Student: The target is an SRR1-like domain-containing protein from Trichophyton.

Target sequence: MTFPTDFKIDEIVAFACGRIAQTLEDRLSPWTDIIKRRVSYQHGLICTIRKTLSKRMGARGIQCFAQDPAYTTIDYELLKMHAITTIDDPEGFLMIDDTTLVISMAPNIPVKGIIAHTAQPAMIVWDIDNGENTFCTDPTSSRLKEFLDSSYSRTEFPHDPDNFKDVAMYTKLGS

Starting minibinder: MKKVELTKEELEVLKKYREEAYNIVEEESDDDYGGILPGKKAKKVAKKLEKLDEGNPKAQKVLKRIKNKKNKRKK

In silico complex, binder last:
Amino acid sequence: MTFPTDFKIDEIVAFACGRIAQTLEDRLSPWTDIIKRRVSYQHGLICTIRKTLSKRMGARGIQCFAQDPAYTTIDYELLKMHAITTIDDPEGFLMIDDTTLVISMAPNIPVKGIIAHTAQPAMIVWDIDNGENTFCTDPTSSRLKEFLDSSYSRTEFPHDPDNFKDVAMYTKLGS
Amino acid sequence: MKKVELTKEELEVLKKYREEAYNIVEEESDDDYGGILPGKKAKKVAKKLEKLDEGNPKAQKVLKRIKNKKNKRKK
């Protein structure tokens, strides 16, 4: 994973990573194994990016935040043990600035649109809709494409095709 | 850690905007797993979300105010 050396990243804000503490209904769902895997990898991604930024960019004191309406107090405690602070909607959107790395994977609200209208994060990591074979809950609008094209360059997302297919990474231009 | 402070009215406008967007996605979701949308429905949702933005001047004003306040807090 490569980052421009002139970037300063103070925090990571992740949206819609999913609850870790499964309900009974979750466990009975035919989707339970897929959801479990996705949730685990999305939260792991937060930690991996924090470690990579600390290691490759010399960044210290990177704060990690996660926002998902499905979180319970069990999730709050589990995430706190990994130095991830849970925050309530809409706090994640209000705190994003030009030192924030945003993570958003398959949210059920327009995370991309809200962020594009309210901020220019230093870095963006989120799912993309790349044609008819892709499922994407927060699809990229034409206006969002213009925002990304004008302000960001797409950089290589670390190779993990088993877990993060159809993910794009963007780095803010001119930083 | 800094965040933009919003008035109660602004928070309510933003909340209603997000709720309306949520309903658009949920109405088109075929599965309850993470709100998965088939690619054809994803394009339909994207178009509806664009129209939501264009037709919601109060929400757009709040979003712009958030952006402007963040710009004033540059390092």

All structures and outcomes here are computed predictions, and real binding may differ.

What does the binder edit K67P do in the first trial?

Tutor: It is predicted to be severely damaging. Lys67, in the binder's third helix, rests against the target's His117 and Thr118, and with proline no reliable pose emerges. Proline lacks the backbone NH a helix needs, so it probably distorts this segment. The starting design remains the baseline.

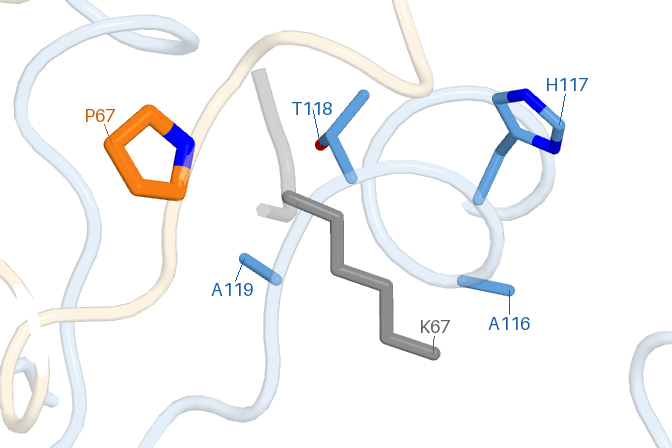
K67P beside target Ala116, His117, Thr118 and Ala119, with the old side chain gray, the new one orange and the target blue. Dashes in these pictures mark polar contacts in a single prediction; the text goes by what most predictions agree on, which may be fewer bonds.

Student: What about Y17L+K64Q?

Tutor: The pair ranks worse and is dropped. Tyr17, in the first helix, lies against the target's Pro110 and Ile114, while Lys64 only grazes target His117. Leucine may cover that nonpolar patch less well than a ring, but the variant's placement is uncertain and neither edit can be singled out.

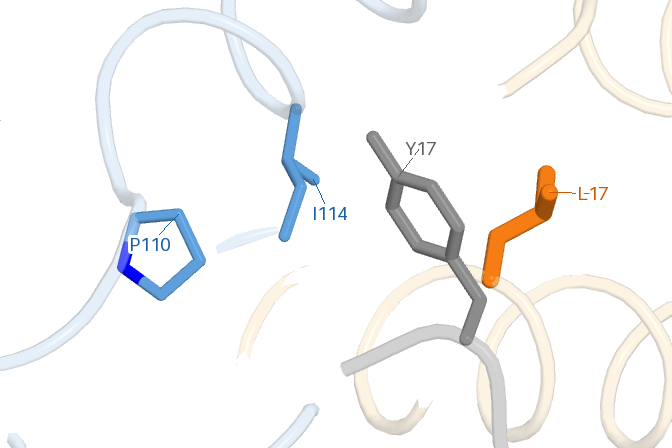
Y17L with target Pro110 and Ile114.

Student: And L11R+G35M?

Tutor: The modelled interface improves, and this becomes the baseline. In the first helix, Leu11 hardly reaches the target's Pro90 and Leu94, whereas Arg11 forms a salt bridge with target Glu91. In the binder's long loop, Gly35 just brushes target Thr137, and Met35 adds light contact with the target's Ile35, Arg38 and Phe135.

The pose also shifts: binder Arg18 reaches target Ile109, binder Val25 meets target Thr137, and binder Asp30 gains a backbone hydrogen bond to target Trp31, which binder Tyr33 leaves. The charge pairing plausibly helps, but the edits share the credit.

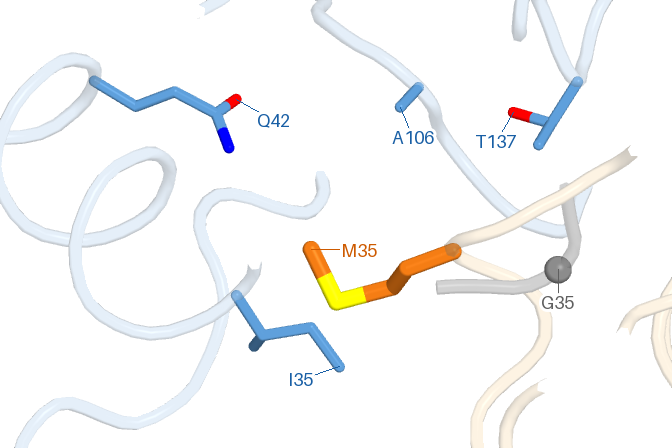
G35M with target Ile35, Gln42, Ala106 and Thr137.

Student: How does D53E+K67R fare?

Tutor: Predicted binding is stronger, so both edits are carried forward. Asp53, in the second helix, has no consistent partner. Glu53, one carbon longer, lies against target His117, hydrogen-bonds to it and forms a salt bridge with target Arg143. Arg67 keeps the lysine's contacts with target His117 and Thr118. Glutamate's extra reach is the likelier explanation, though it is not tested alone.

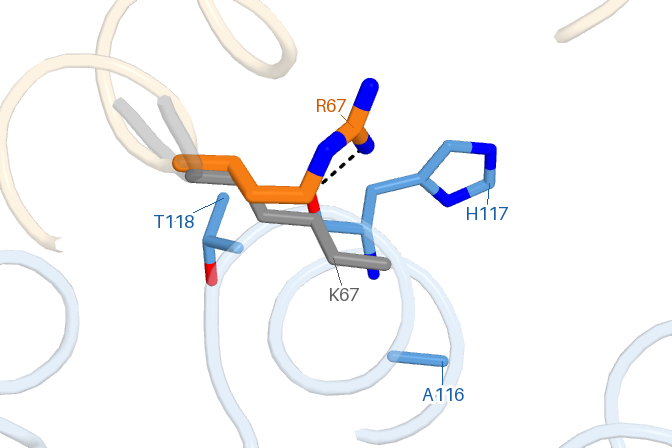
K67R with target Ala116, His117 and Thr118.

Student: What happens with R18K+P38L?

Tutor: The predicted effect is neutral, and the baseline stays. In the first helix, Lys18 preserves arginine's salt bridge to target Asp89 and its packing against target Ile109 and Ile114. In the loop, Pro38 skims the target's Thr134 and Phe135, and Leu38 skims Asn133 and Thr134 instead. Either both edits matter little or they offset each other.

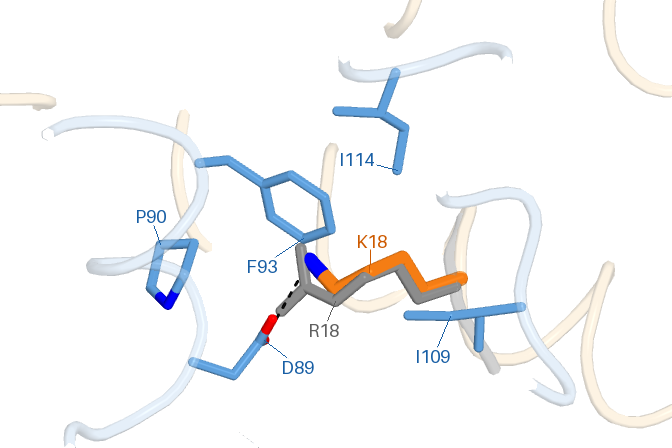
R18K with target Asp89, Pro90, Phe93, Ile109 and Ile114.

Student: And A21Y+D30Q?

Tutor: They are predicted to be tolerated, but bring no gain and are not kept. Ala21, in the first helix, touches target Pro110. Tyr21 extends that contact to the target's Asn108 and Ile109 and hydrogen-bonds to its Asp138. In the loop, Gln30 engages target Trp31 just as Asp30 does. Meanwhile, binder Tyr17 loses target Ile114, Val25 loses target Asn108, and Leu49 replaces Val45 against target Pro139. The ring may gain contacts at its neighbours' expense.

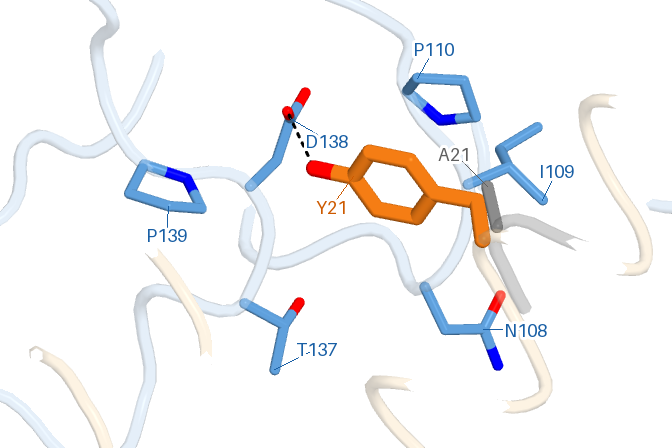
A21Y with target Asn108, Ile109, Pro110, Thr137, Asp138 and Pro139.

Student: What does R67L do?

Tutor: It ranks about the same, and Arg67 stays. Leucine sits against the target's His117 and Thr118 as arginine and lysine do. This suggests the position needs a helix-compatible side chain with some nonpolar length, and that charge is optional.

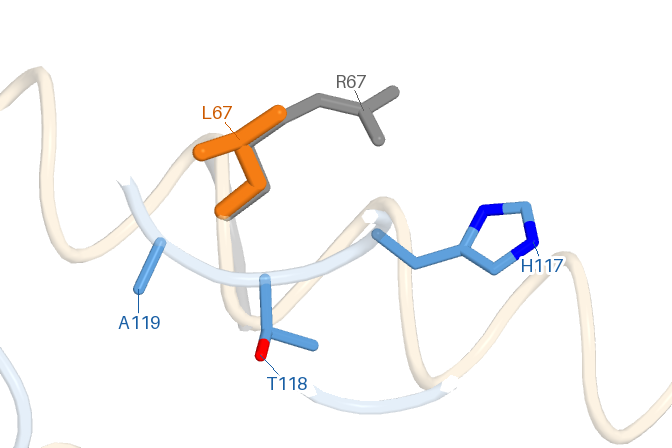
R67L with target His117, Thr118 and Ala119.

Student: How about A21D+L49I?

Tutor: The modelled interface deteriorates sharply, so the pair is discarded. In the baseline, Ala21 touches target Pro110, and Leu49, in the second helix, grazes target Asp138 and Pro139. The variant has no dependable pose. Since tyrosine fits at 21, size is an unlikely problem, but burying a negative charge against proline could be costly. Isoleucine also suits helices less well than leucine, so either edit may contribute.

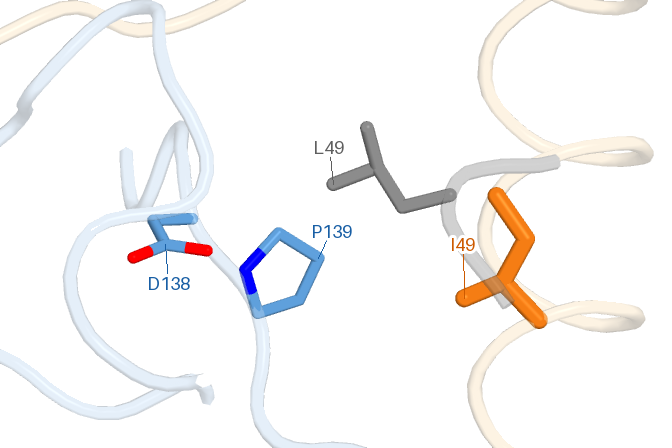
L49I, laid onto the earlier design's pose, with target Asp138 and Pro139.

Student: What about R18K alone?

Tutor: It is predicted to be advantageous and joins the baseline. Lysine again keeps the salt bridge to target Asp89 and lies against target Ile109 and Ile114. Elsewhere, binder Leu37 gains a hydrogen bond from backbone to backbone with target Thr134, while binder Ile36 loses target Ile35. The contacts at 18 do not explain the gain. The comparison does suggest that P38L cancels this benefit when the two are combined.

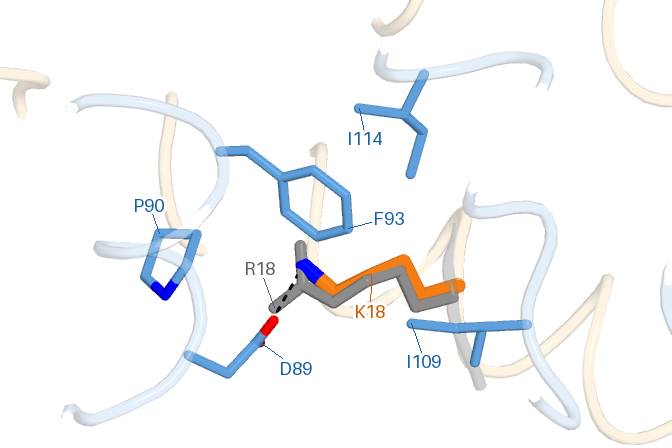
R18K with target Asp89, Pro90, Phe93, Ile109 and Ile114.

Student: And L37I+E50D?

Tutor: Predicted binding is weaker, and the baseline holds. In the loop, Ile37 keeps leucine's backbone bond to target Thr134 and its contact with target Thr137. In the second helix, Glu50 hydrogen-bonds to target Ser141 and the backbone of Ser142, whereas the shorter Asp50 scarcely reaches Ser141. The salt bridge from binder Glu54 to target Arg143 also goes, and one appears from binder Lys74 to target Asp98. This trial alone cannot say which edit is responsible.

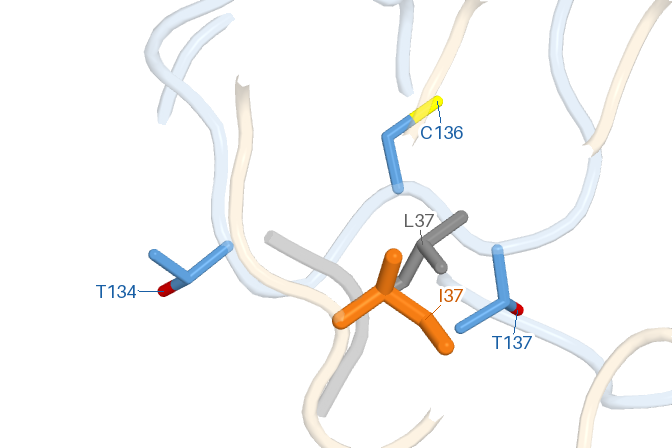
L37I with target Thr134, Cys136 and Thr137.

Student: What comes of K16S+E50D?

Tutor: It ranks far worse and is set aside. Neither lysine nor serine at 16, in the first helix, makes lasting contact with the target. Asp50 keeps the hydrogen bond to target Ser141 and trades the one to Ser142 for a backbone hydrogen bond with Arg143. Binder Tyr33 also stops packing against target Glu25. These changes do not readily explain so large a drop. Serine may weaken the helix, but that is an inference.

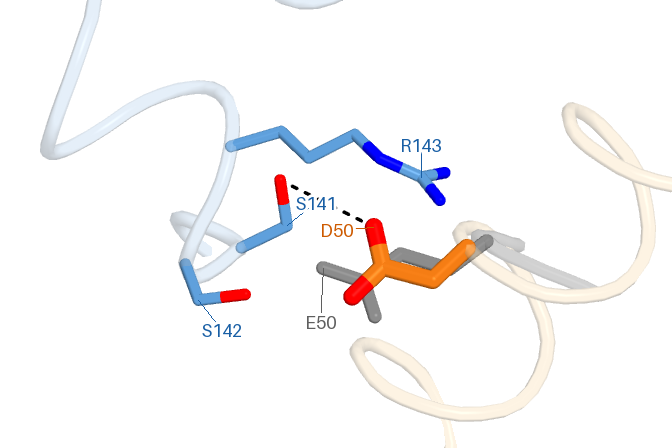
E50D with target Ser141, Ser142 and Arg143.

Student: And L37I by itself?

Tutor: The predicted effect is negative, so Leu37 stays. The contacts with target Thr134 and Thr137 persist, while binder Lys3 even gains a salt bridge to target Glu91 and binder Met35 packs against target Arg38. The contacts therefore leave the loss unexplained. Branching next to the backbone may suit this loop poorly, and L37I could account for the decline of L37I+E50D.

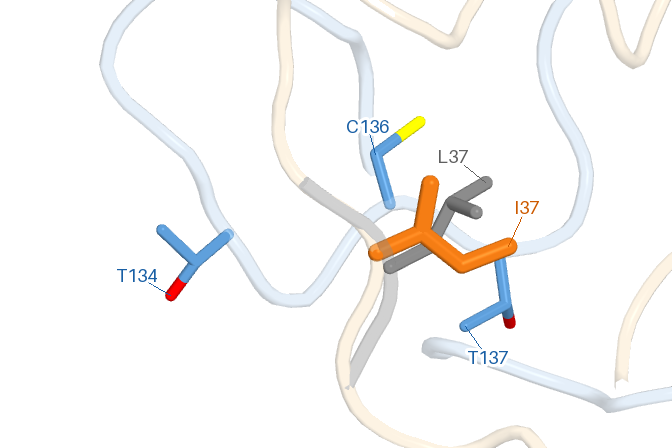
L37I with target Thr134, Cys136 and Thr137.

Student: What does E50D+Q60L give?

Tutor: The modelled interface is about as good as before, and the baseline is unchanged. Asp50 holds the hydrogen bond to target Ser141 but loses the packing there and the bond to Ser142. In the third helix, Gln60 has no regular partner, while Leu60 settles against target His117. Binder Lys74 again pairs with target Asp98. Gains and losses may balance, or each may be minor.

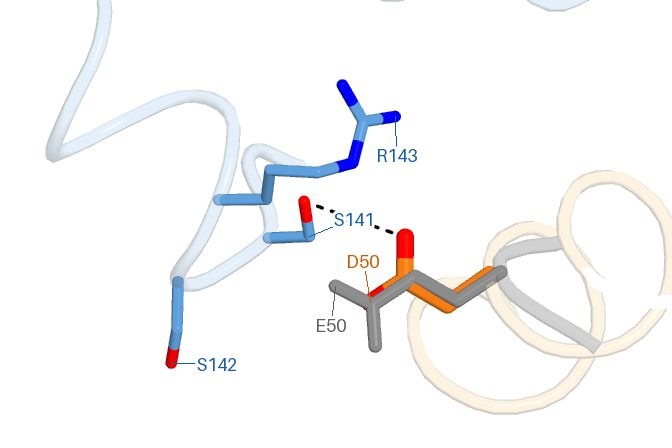
E50D with target Ser141, Ser142 and Arg143.

Student: How does L6M do?

Tutor: It is predicted to be tolerated, with no benefit, and is not adopted. In the binder's opening loop, methionine leans on target Leu94 just as leucine does, and binder Lys3 gains a salt bridge to target Glu91. Either flexible hydrophobic side chain seems to cover that leucine adequately.

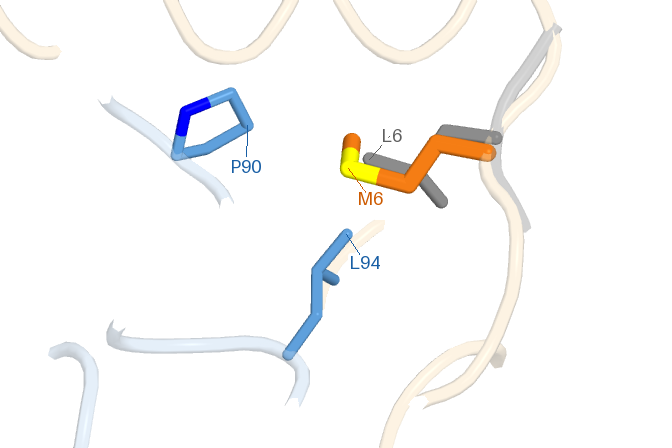
L6M with target Pro90 and Leu94.

Student: And E50D alone?

Tutor: Predicted binding is essentially unchanged, and Glu50 stays. Asp50 retains only the hydrogen bond to target Ser141, and the bridge from binder Lys74 to target Asp98 returns. Glutamate's extra contacts thus appear dispensable. That points to K16S, alone or in combination with E50D, as the source of that pair's large drop.

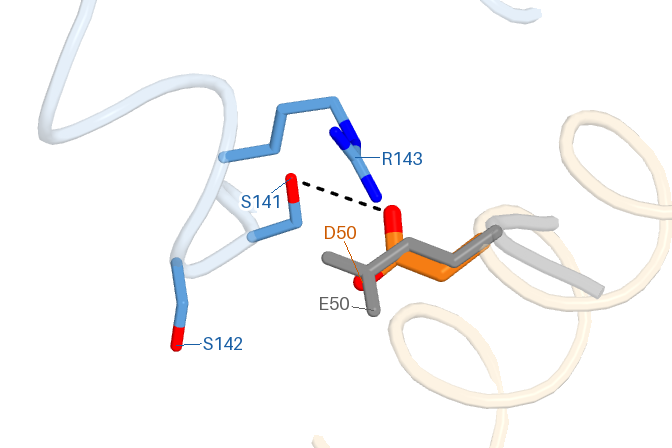
E50D with target Ser141, Ser142 and Arg143.

Student: What about Q60L alone?

Tutor: It ranks level with the baseline and is not kept. Leucine again reaches target His117, which glutamine does not steadily do. Binder Glu53, Leu63 and Arg67 already surround that histidine, so further cover may add little.

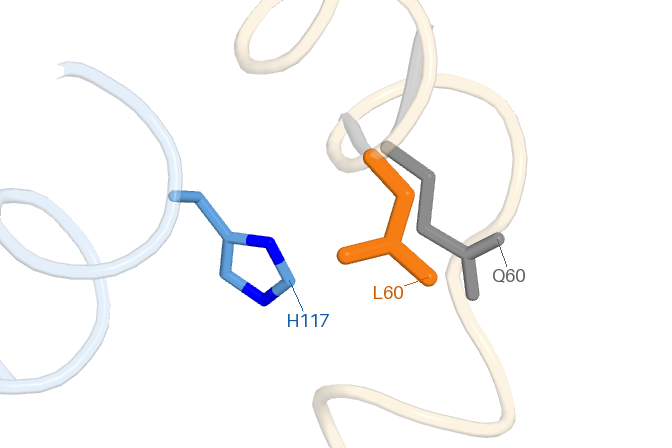
Q60L with target His117.

Student: And K18L?

Tutor: The predicted effect is strongly negative, so Lys18 stays. Leucine keeps target Ile114 and picks up Phe93, but loses Ile109 and the salt bridge to Asp89. Binder Tyr17 also leaves target Pro110, and binder Tyr33 leaves target Glu25. New contacts from binder Lys3 and Val4 to the target's Glu91, Leu94 and Met95 do not compensate. The site appears to need what lysine and arginine share: a nonpolar stem for the isoleucines and a positive tip for the aspartate.

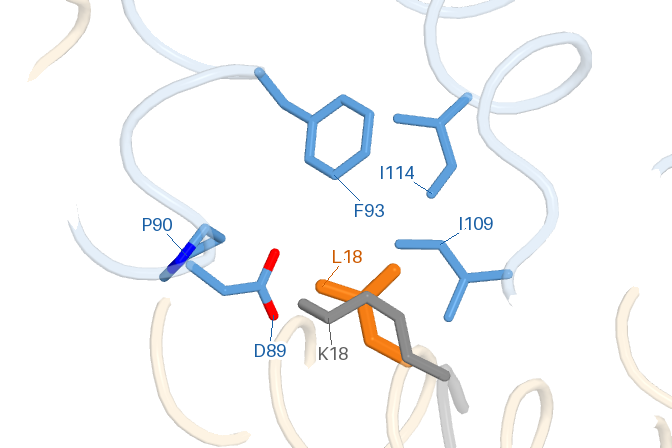
K18L with target Asp89, Pro90, Phe93, Ile109 and Ile114.

Student: Which design is best overall?

Tutor: The one carrying L11R+R18K+G35M+D53E+K67R. It ranks far better than the start, and its interface is predicted with confidence.

Final sequence: MKKVELTKEEREVLKKYKEEAYNIVEEESDDDYGMILPGKKAKKVAKKLEKLEEGNPKAQKVLKRIRNKKNKRKK

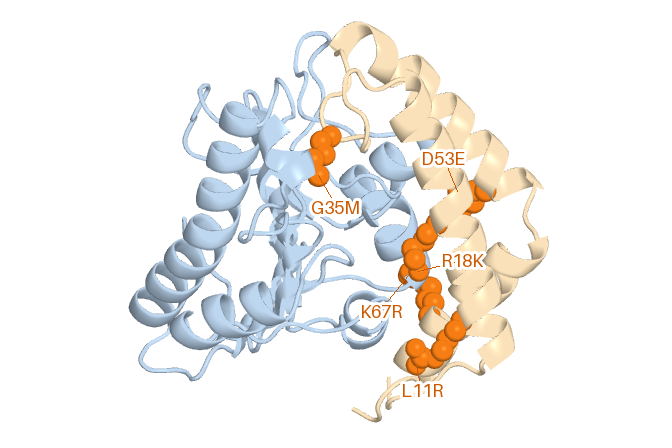
The whole final complex, with the target pale blue, the binder pale orange and side chains that differ from the start as orange spheres.

Student: What does this target want from a binder?

Tutor: The predictions favor complementary charges around nonpolar packing. The clearest preference is a long, positive residue at binder position 18, ideally lysine, facing target Asp89. Arg11 against target Glu91 and Glu53 against target His117 and Arg143 also appear favorable, though each arrives with a partner edit, as does Met35.

For packing, the favored design places Tyr17 and Ala21 on target Pro110, Leu37 on target Thr137, and Val45 and Ala46 on target Pro139. Its third helix covers the target's Leu94, His117 and Thr118 through Leu63, Ile66 and Arg67, with Lys70 hydrogen-bonding to the nearby target backbone. There is latitude for methionine at binder position 6, aspartate at 50, and leucine at 60 or 67.

The predictions argue against proline at 67, leucine at 18 and isoleucine at 37. Y17L+K64Q, A21D+L49I and K16S+E50D are also best avoided, although the blame within each pair is less certain.